The target is the phosphatidylglycerol/phosphatidylinositol transfer protein from Aspergillus.

Target sequence: MKVPYFLTFFAATVSSQNVVLGLPAGQNLAPGSSTVVQIQKPMTLTGSQEVTVVIGLSSCVEYKCYPAADTMGTILYIGPYDPEQHEYSQPPYQNITVTIPQAIPKGNAQLNLAHFSLVATSAWPYLETLNQTVLIV

Starting minibinder sequence: DLDRHEAVFAKLLRLVLKGMGLSPEEQEEILDEVMAEFLDRLRKASSSSDDDDLDLDPKELEKIFKAAIEFAPERIRERKRR

This is the structural model for those sequences.
């Protein structure tokens, strides 16, 4: 049986989210491997100052996946977010390479993103969380 | 508004600290240390303002948050050196 590889962006919710989370190399992740997490920042009507993104990974084998707003799971990345324009046909984005923990159980997992920015002229603090279901193979 | 900045930043820090294999007590201790570092940097940068309205350029506030966030991994490493 062959599972096709494809680039797919899923928004887990359709609510107002300032970034789009994607996995260009697909949603099957091997323990100990590296993968690219793509975070796109579409144009908005208001300006923002990008502060940080946090990428985490939670196993969902023992329980269903907890919301990203409640826990990030194992932290894979904490650092700057500096999206750049690459292709005219896509929003600015940054690719961040992360390493999948060797000890993570195989099976259902959830990649979590927290995105912290300061929006508008008042530098309003804005925290959003996103997630993407993945399979640890 | 400083209270909102603190509340949102604390929420981010709690999400991060939960993922670090720390006891609840260690999480609260590190949260307090990072928040104190943030507030100290904010106070030093806000020399002309005494109220909840921030008189800081958004880029300066961004730098203050980034510095405080980078403080957290250092504190975690120090506690795990036992």
């Amino acid at each position: 049986m062959k599972v096709p590889y494809f680039l797919t962006f899923f928004a887990a919710t359709v609510s107002s989210q300032n970034v789009v989370l994607g996995l260009p190399a697909g949603q099957n992740l091997a323990p100990g491997s590296s993968t690219v997490v793509q975070i796109q920042k579409p144009m908005t009507l208001t300006g923002s100052q990008e502060v940080t993104v946090v990428i985490g990974l939670s196993s969902c084998v023992e329980y269903k996946c907890y919301p990203a707003a409640d826990t990030m799971g194992t932290i894979l990345y904490i650092g700057p977010y500096d999206p750049e324009q690459h292709e005219y046909s896509q929003p600015p984005y940054q690719n961040i390479t992360v390493t999948i923990p060797q000890a993570i159980p195989k099976g259902n997992a959830q990649l979590n993103l927290a995105h912290f920015s300061l929006v508008a002229t008042s530098a309003w603090p804005y925290l959003e969380t996103l997630n993407q279901t993945v399979l640890i193979v | 508004d400083l209270d909102r900045h603190e509340a949102v930043f604390a929420k981010l820090l709690r999400l991060v600290l939960k993922g670090m294999g720390l006891s609840p007590e260690e999480q609260e201790e590190i949260l307090d240390e990072v928040m104190a570092e943030f507030l100290d940097r904010l106070r030093k940068a806000s020399s002309s303002s005494d109220d909840d309205d921030l008189d800081l350029d958004p880029k300066e506030l961004e730098k203050i948050f980034k510095a405080a966030i980078e403080f957290a991994p250092e504190r975690i490493r120090e506690r795990k050196r036992r």

All structures and binding effects here are computed predictions, not experimental findings.

Do Lys11Leu and Lys66Tyr make this design a weaker binder? Yes, it is predicted to be weaker, so the starting design stays. In the binder's first helix, Leu11 only grazes target Leu127, which the longer lysine rested against. In its third helix, position 66 trades target Val51 for Ile78. The binder shifts and loses its Met20 contact with target Ile75, so the added hydrophobicity may come at the cost of fit.

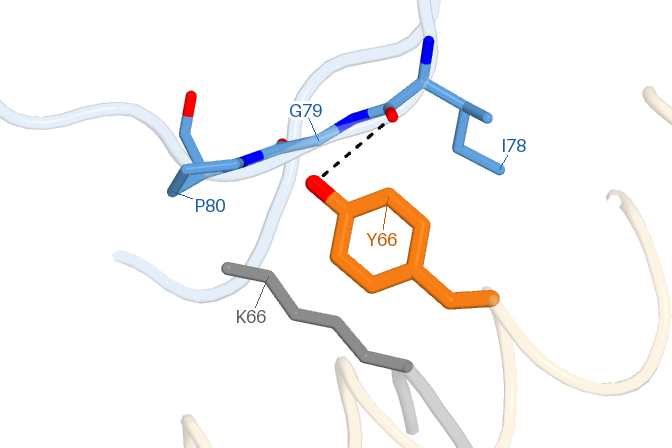
Lys66Tyr near target Ile78, Gly79 and Pro80, with the old binder laid onto the new pose, the old side chain gray, the new one orange and target residues blue. Throughout, dashed lines are the polar contacts of just the one model drawn; the description keeps to bonds found in a majority of the models.

Does the Pro58Glu and Phe65Tyr mutant bind more tightly or more loosely than the best design so far? Neither; it is predicted to bind about as well, and is not adopted. In the third helix, position 58 moves from target Ala123 to Thr121, while Tyr65 keeps phenylalanine's hydrophobic partners, target Val51, Phe116 and Leu118. A new hydrogen bond from binder Glu62 to target Gln49 may offset one lost between binder His5 and the target's Ala123 backbone.

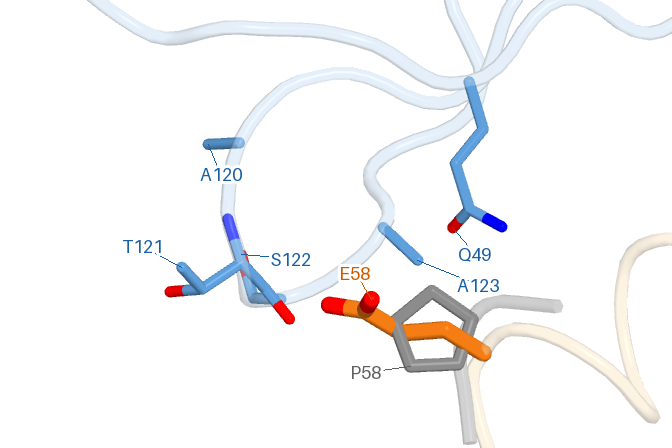
Pro58Glu beside target Gln49, Thr121 and Ala123.

Arg4Leu with Val8Phe: keep or toss? Toss; predicted binding worsens. Binder Leu4 lies against target Trp124 and Pro125, as arginine did. Phe8, a helical turn along, keeps target Phe116 and Pro125 and adds Tyr126 and Leu127. Binder Glu62 loses target Gln49, but the contacts do not clearly explain the decline.

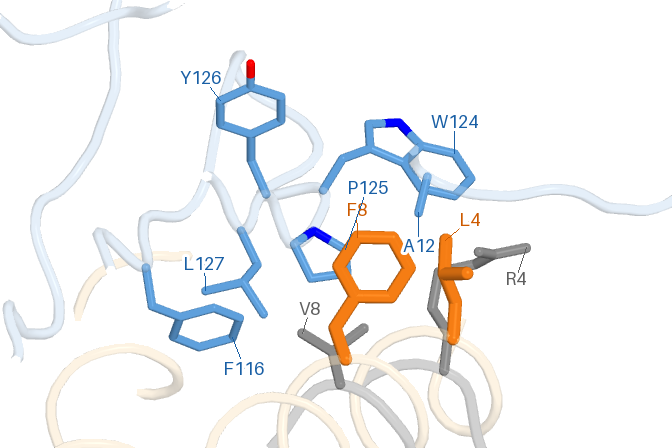
Val8Phe and Arg4Leu against target Phe116, Trp124, Pro125 and Leu127.

Compared with the best design so far, do Leu15Pro and Glu62Lys improve binding? No, predicted binding falls sharply. Binder Pro15 gains a backbone hydrogen bond with target Met72 but loses Asp70, and binder Lys18 loses its bond to that aspartate's backbone. Binder Lys62 exchanges target Gln49 for Val51 and bonds to the Glu50 backbone. Proline may strain the first helix, though the charge reversal could also contribute.

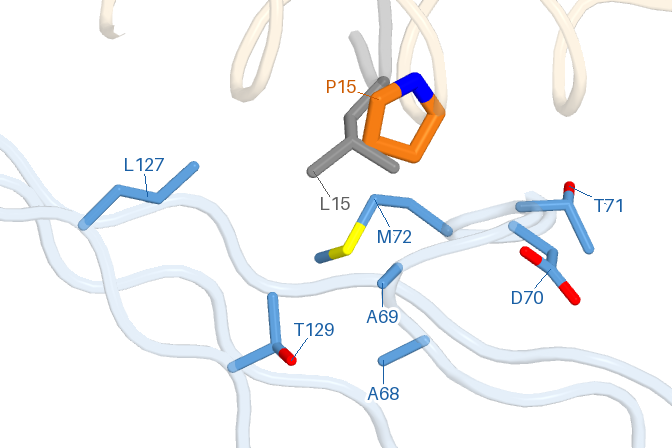
Leu15Pro beside the target loop from Ala68 to Met72.

Do Lys59Ala and Phe65His weaken the binder? No, predicted binding is about unchanged, and the starting design stays. Binder position 59 only brushes target Gln49 with either side chain. His65 still meets target Val51 and Phe116 but loses Leu118. Together with the tyrosine mutant, this suggests that the site accepts several flat rings.

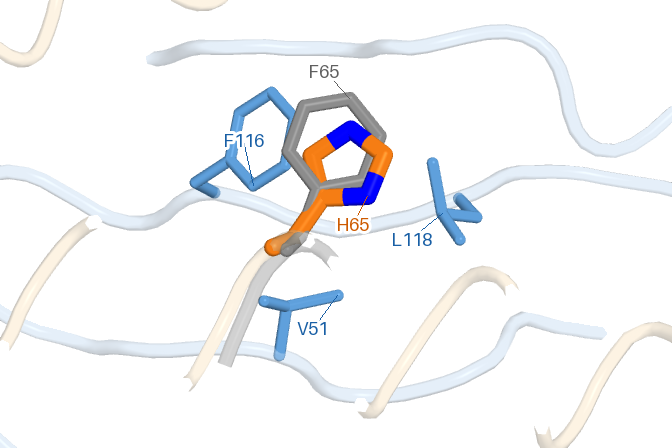
Phe65His near target Val51, Phe116 and Leu118.

Is binding tighter or looser with Arg4Val and Lys18Arg? Neither; the prediction is about level, so neither change is carried forward. Binder Val4 still rests on target Trp124 and Pro125, suggesting that these rings need no positive charge beside them. Binder Arg18, another long hydrogen-bond donor, preserves lysine's link to the target's Asp70 backbone.

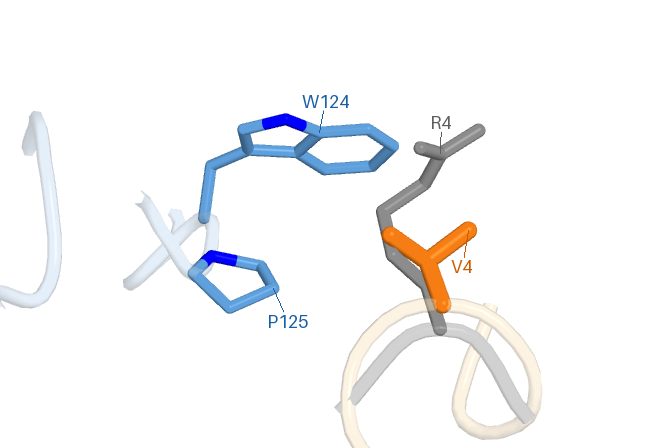
Arg4Val beside target Trp124 and Pro125.

Keep or toss Arg4Gln and Gly19Pro? Toss; binding is expected to worsen. Binder Gln4 retains target Trp124 and Pro125. In the loop after the first helix, Pro19 presses against target Gly73 and Ile75, which glycine hardly reached, but neighbouring binder Met20 loses Ile75. The turn may need glycine's flexibility, although the two changes are not separated here.

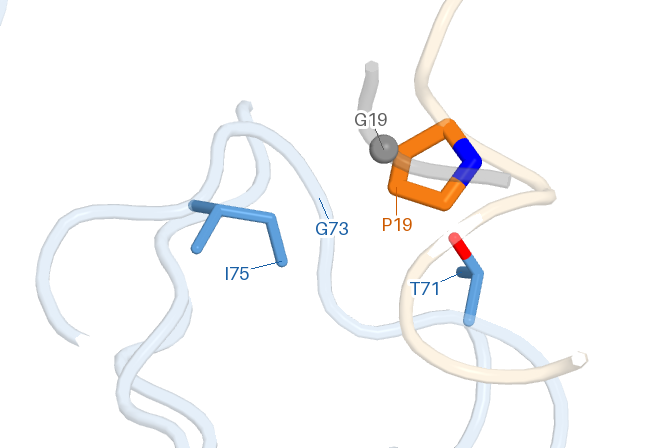
Gly19Pro near target Thr71, Gly73 and Ile75.

Does the mutant with Lys11Arg and Ile69Gln improve on the best design so far? No, its predicted binding declines. Binder Arg11 keeps the contact with target Leu127. In the third helix, Gln69 adds a hydrogen bond to target Thr52 but gives up isoleucine's contact with Ile78. The polar bond may be a poor exchange for that hydrophobic packing.

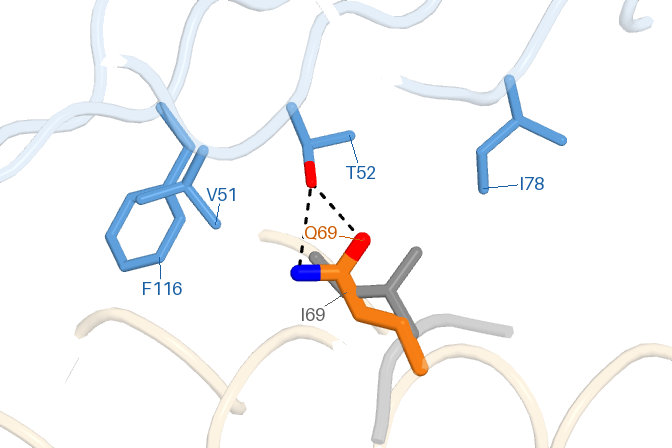
Ile69Gln near target Thr52 and Ile78.

Do His5Gln and Leu61Phe make a weaker binder? Yes, much weaker by prediction. Binder Gln5 loses histidine's hydrogen bond to the target's Ala123 backbone and scarcely reaches Pro125. In the third helix, position 61 leaves target Leu118 for Val51 and Phe116, and the whole binder shifts. Losing both holds on this end of the site plausibly unseats it.

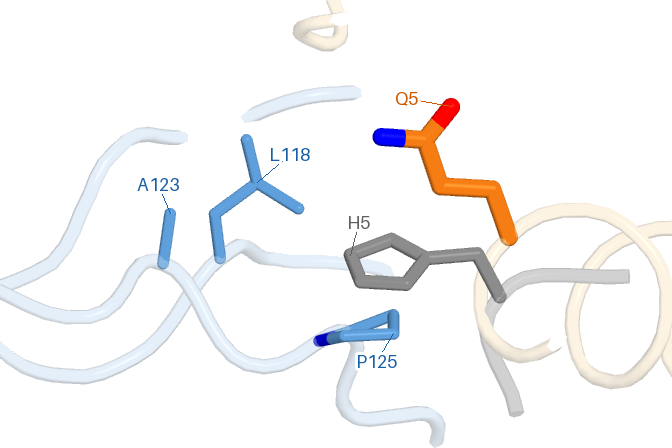
His5Gln near target Leu118, Ala123 and Pro125.

With Leu61Phe and Glu62Ile, does the binder hold more tightly or more loosely? More loosely, according to the prediction. Binder Phe61 again abandons target Leu118, now for Val51, Thr52 and Phe116. Binder Ile62 leaves target Gln49 and Glu50 for Thr52, Gly79 and Pro80. The binder shifts and its Lys18 loses the bond to target Asp70, so the new contacts seem to reflect a poorer seating.

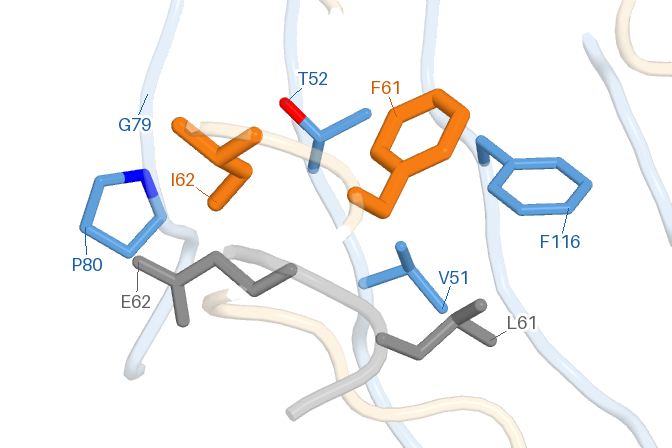
Glu62Ile and Leu61Phe near target Val51, Thr52, Pro80 and Phe116, with the old binder laid onto the new pose.

His5Tyr plus Lys11Glu: keep or toss? Toss; modelled binding worsens. Binder Tyr5 keeps the bond to the target's Ala123 backbone and adds Leu118, while Glu11 still touches target Leu127. Binder Lys59 even gains a salt bridge with target Asp82. However, binder Leu12, Lys18 and Met20 lose their links to target Phe116, Asp70 and Ile75, respectively, which may outweigh the gains.

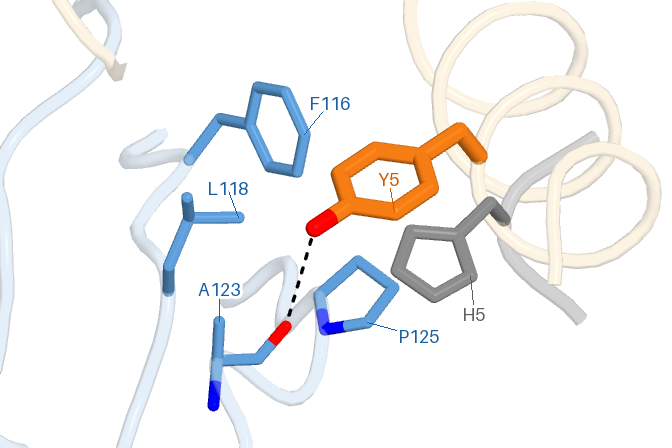
His5Tyr beside target Leu118, Ala123 and Pro125.

Is binding better with Leu61Ile and Glu62Asp than in the best design so far? No, it is predicted to decline. Binder Ile61 swaps target Leu118 for Val51 and Phe116, and the shorter Asp62 moves from target Gln49 and Glu50 to Gly79 and Pro80. Binder Phe65 also loses target Val51. Both changes conserve chemistry, so shape and reach probably matter here.

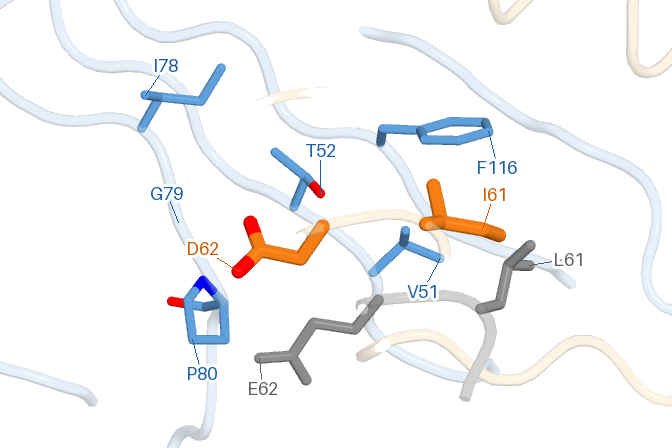
Glu62Asp and Leu61Ile near target Val51, Gly79, Pro80 and Phe116.

Do Lys18Arg and Met20Gln make this a weaker binder? No, a stronger one by prediction, and it becomes the best design so far. Binder Arg18 keeps the bond to the target's Asp70 backbone. In the binder's loop, Gln20 replaces methionine's packing on target Ile75 with a hydrogen bond to the Gly73 backbone, a natural partner for an amide. Lys18Arg made little difference alongside Arg4Val, which points toward Gln20 without isolating it. Both changes are carried forward.

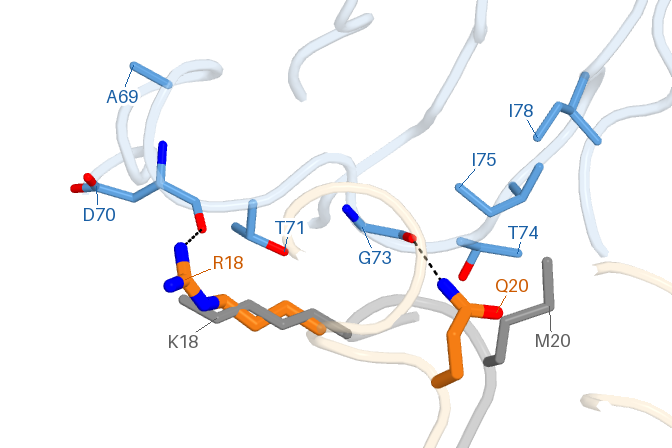
Lys18Arg and Met20Gln beside target Asp70, Gly73 and Ile75.

Does adding Leu15Ala and Val16Phe tighten or loosen binding? It loosens predicted binding greatly. Binder Ala15 makes a backbone hydrogen bond with target Met72 but loses leucine's packing on Ala69 and Asp70. Binder Phe16 keeps only Ile75 of valine's partners, target Val54, Ile75 and Ile78. The pose shifts, pulling binder Leu12 off target Phe116 and Leu127. Shrinking one side chain while enlarging its neighbour probably spoils the helix's fit.

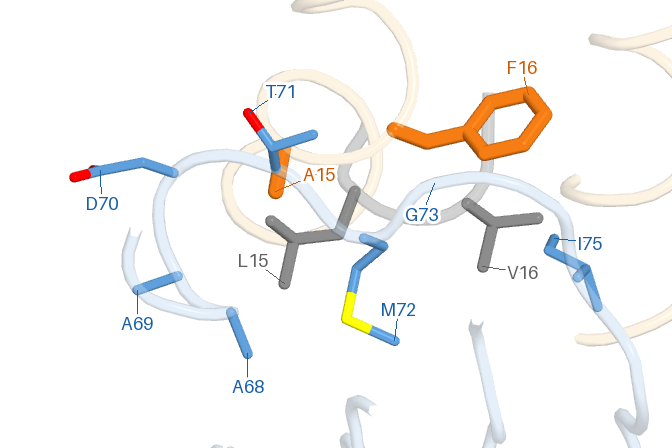
Leu15Ala and Val16Phe near target Ala69, Asp70, Met72 and Ile75.

Keep or toss Pro58Leu and Leu61Trp? Either would do, since predicted binding is about the same; the best design so far stays. Binder Trp61 leaves target Leu118 for Ala123, while binder Leu58 keeps target Gln49 and Ala123 and adds Leu118, Ala120 and Thr121. Leu58 may be covering for position 61, as the earlier mutants that moved that position off Leu118 all fared worse.

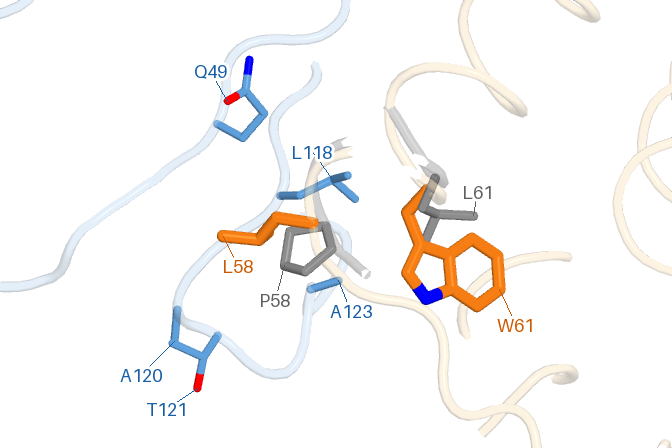
Pro58Leu and Leu61Trp near target Gln49, Leu118, Thr121 and Ala123.

Compared with the best design so far, do Leu15Ile and Ala72Leu improve binding? Yes, predicted binding improves, and both are carried forward. Binder Ile15 trades target Ala69 for Met72, keeps Asp70 and forms a backbone hydrogen bond with Met72. Proline and alanine made that bond too, so its value may depend on a well-fitting side chain. In the third helix, Leu72 just reaches target Ile78, where alanine had no steady contact, while binder Val16 loses Ile78. The gain cannot be assigned to either change alone.

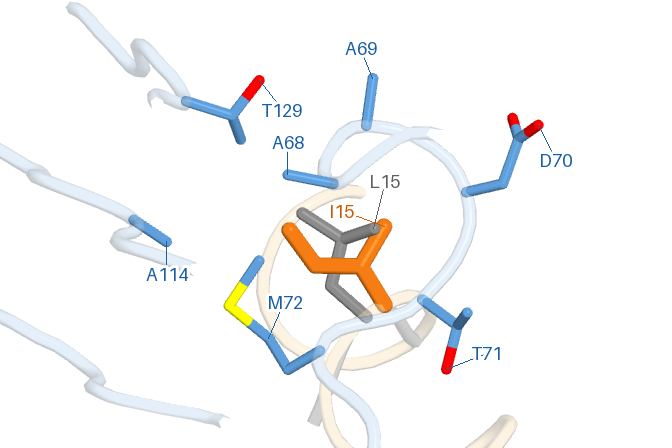
Leu15Ile beside target Ala69, Asp70 and Met72.

Do Arg4Ser and Leu12Pro weaken the binder? Yes, predicted binding is far weaker, and both are discarded. No reliable bound arrangement emerges, so the new contacts are unknown. Binder Arg4 lay on target Trp124 and Pro125, and Leu12 on target Phe116 and Leu127. Since valine was tolerated at position 4, the likelier cause is proline disrupting the first helix and removing a central hydrophobic contact.

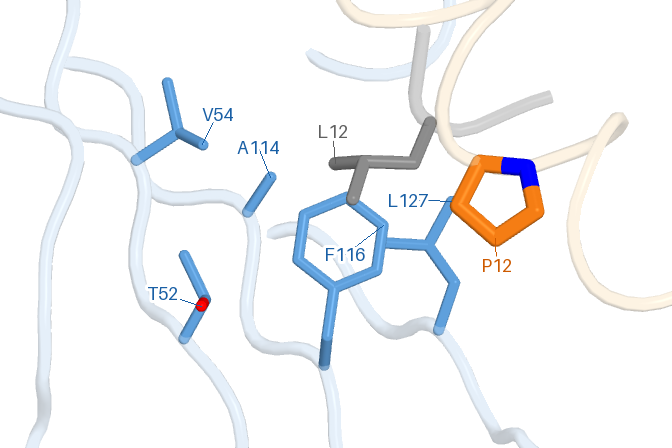
Leu12Pro near target Val54, Phe116 and Leu127.

The best design overall carries Leu15Ile, Lys18Arg, Met20Gln and Ala72Leu. It is predicted to bind far better than the starting design, with a confidently modelled interface.

Final sequence: DLDRHEAVFAKLLRIVLRGQGLSPEEQEEILDEVMAEFLDRLRKASSSSDDDDLDLDPKELEKIFKAAIEFLPERIRERKRR

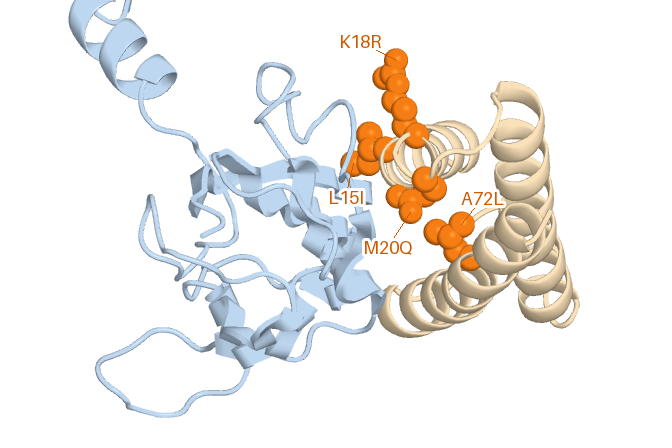
The final complex, with the target pale blue, the binder pale orange and side chains that differ from the start as orange spheres.

The predictions favor a binder that covers the target's hydrophobic strands with moderately sized nonpolar side chains. Binder Val8 and Leu12 cover target Phe116, Pro125 and Leu127, and Val16 meets target Val54 and Ile75. From the third helix, Leu61 covers target Leu118, a ring at position 65 meets target Val51 and Phe116, and Ile69 rests on target Thr52 and Ile78.

At the edges, the predictions favor side chains suited to the target's loops: binder His5 bonding to the Ala123 backbone, Ile15 against Asp70 and Met72, Arg18 beside Asp70 and Thr71, and Gln20 bonding to the Gly73 backbone. Glutamate is the best-supported choice at binder position 62, beside target Gln49, Glu50 and Val51, as is lysine at 11. Binder positions 4, 58 and 59 appear more tolerant.

Because the changes came in pairs, the cautions are inferences. The predictions disfavor proline in the first helix or at position 19, bulky rings at 8 and 16, a polar residue at 69, and changes that leave target Leu118 without a partner at either 58 or 61. Extra contacts seem to help little when they displace the rest of the binder.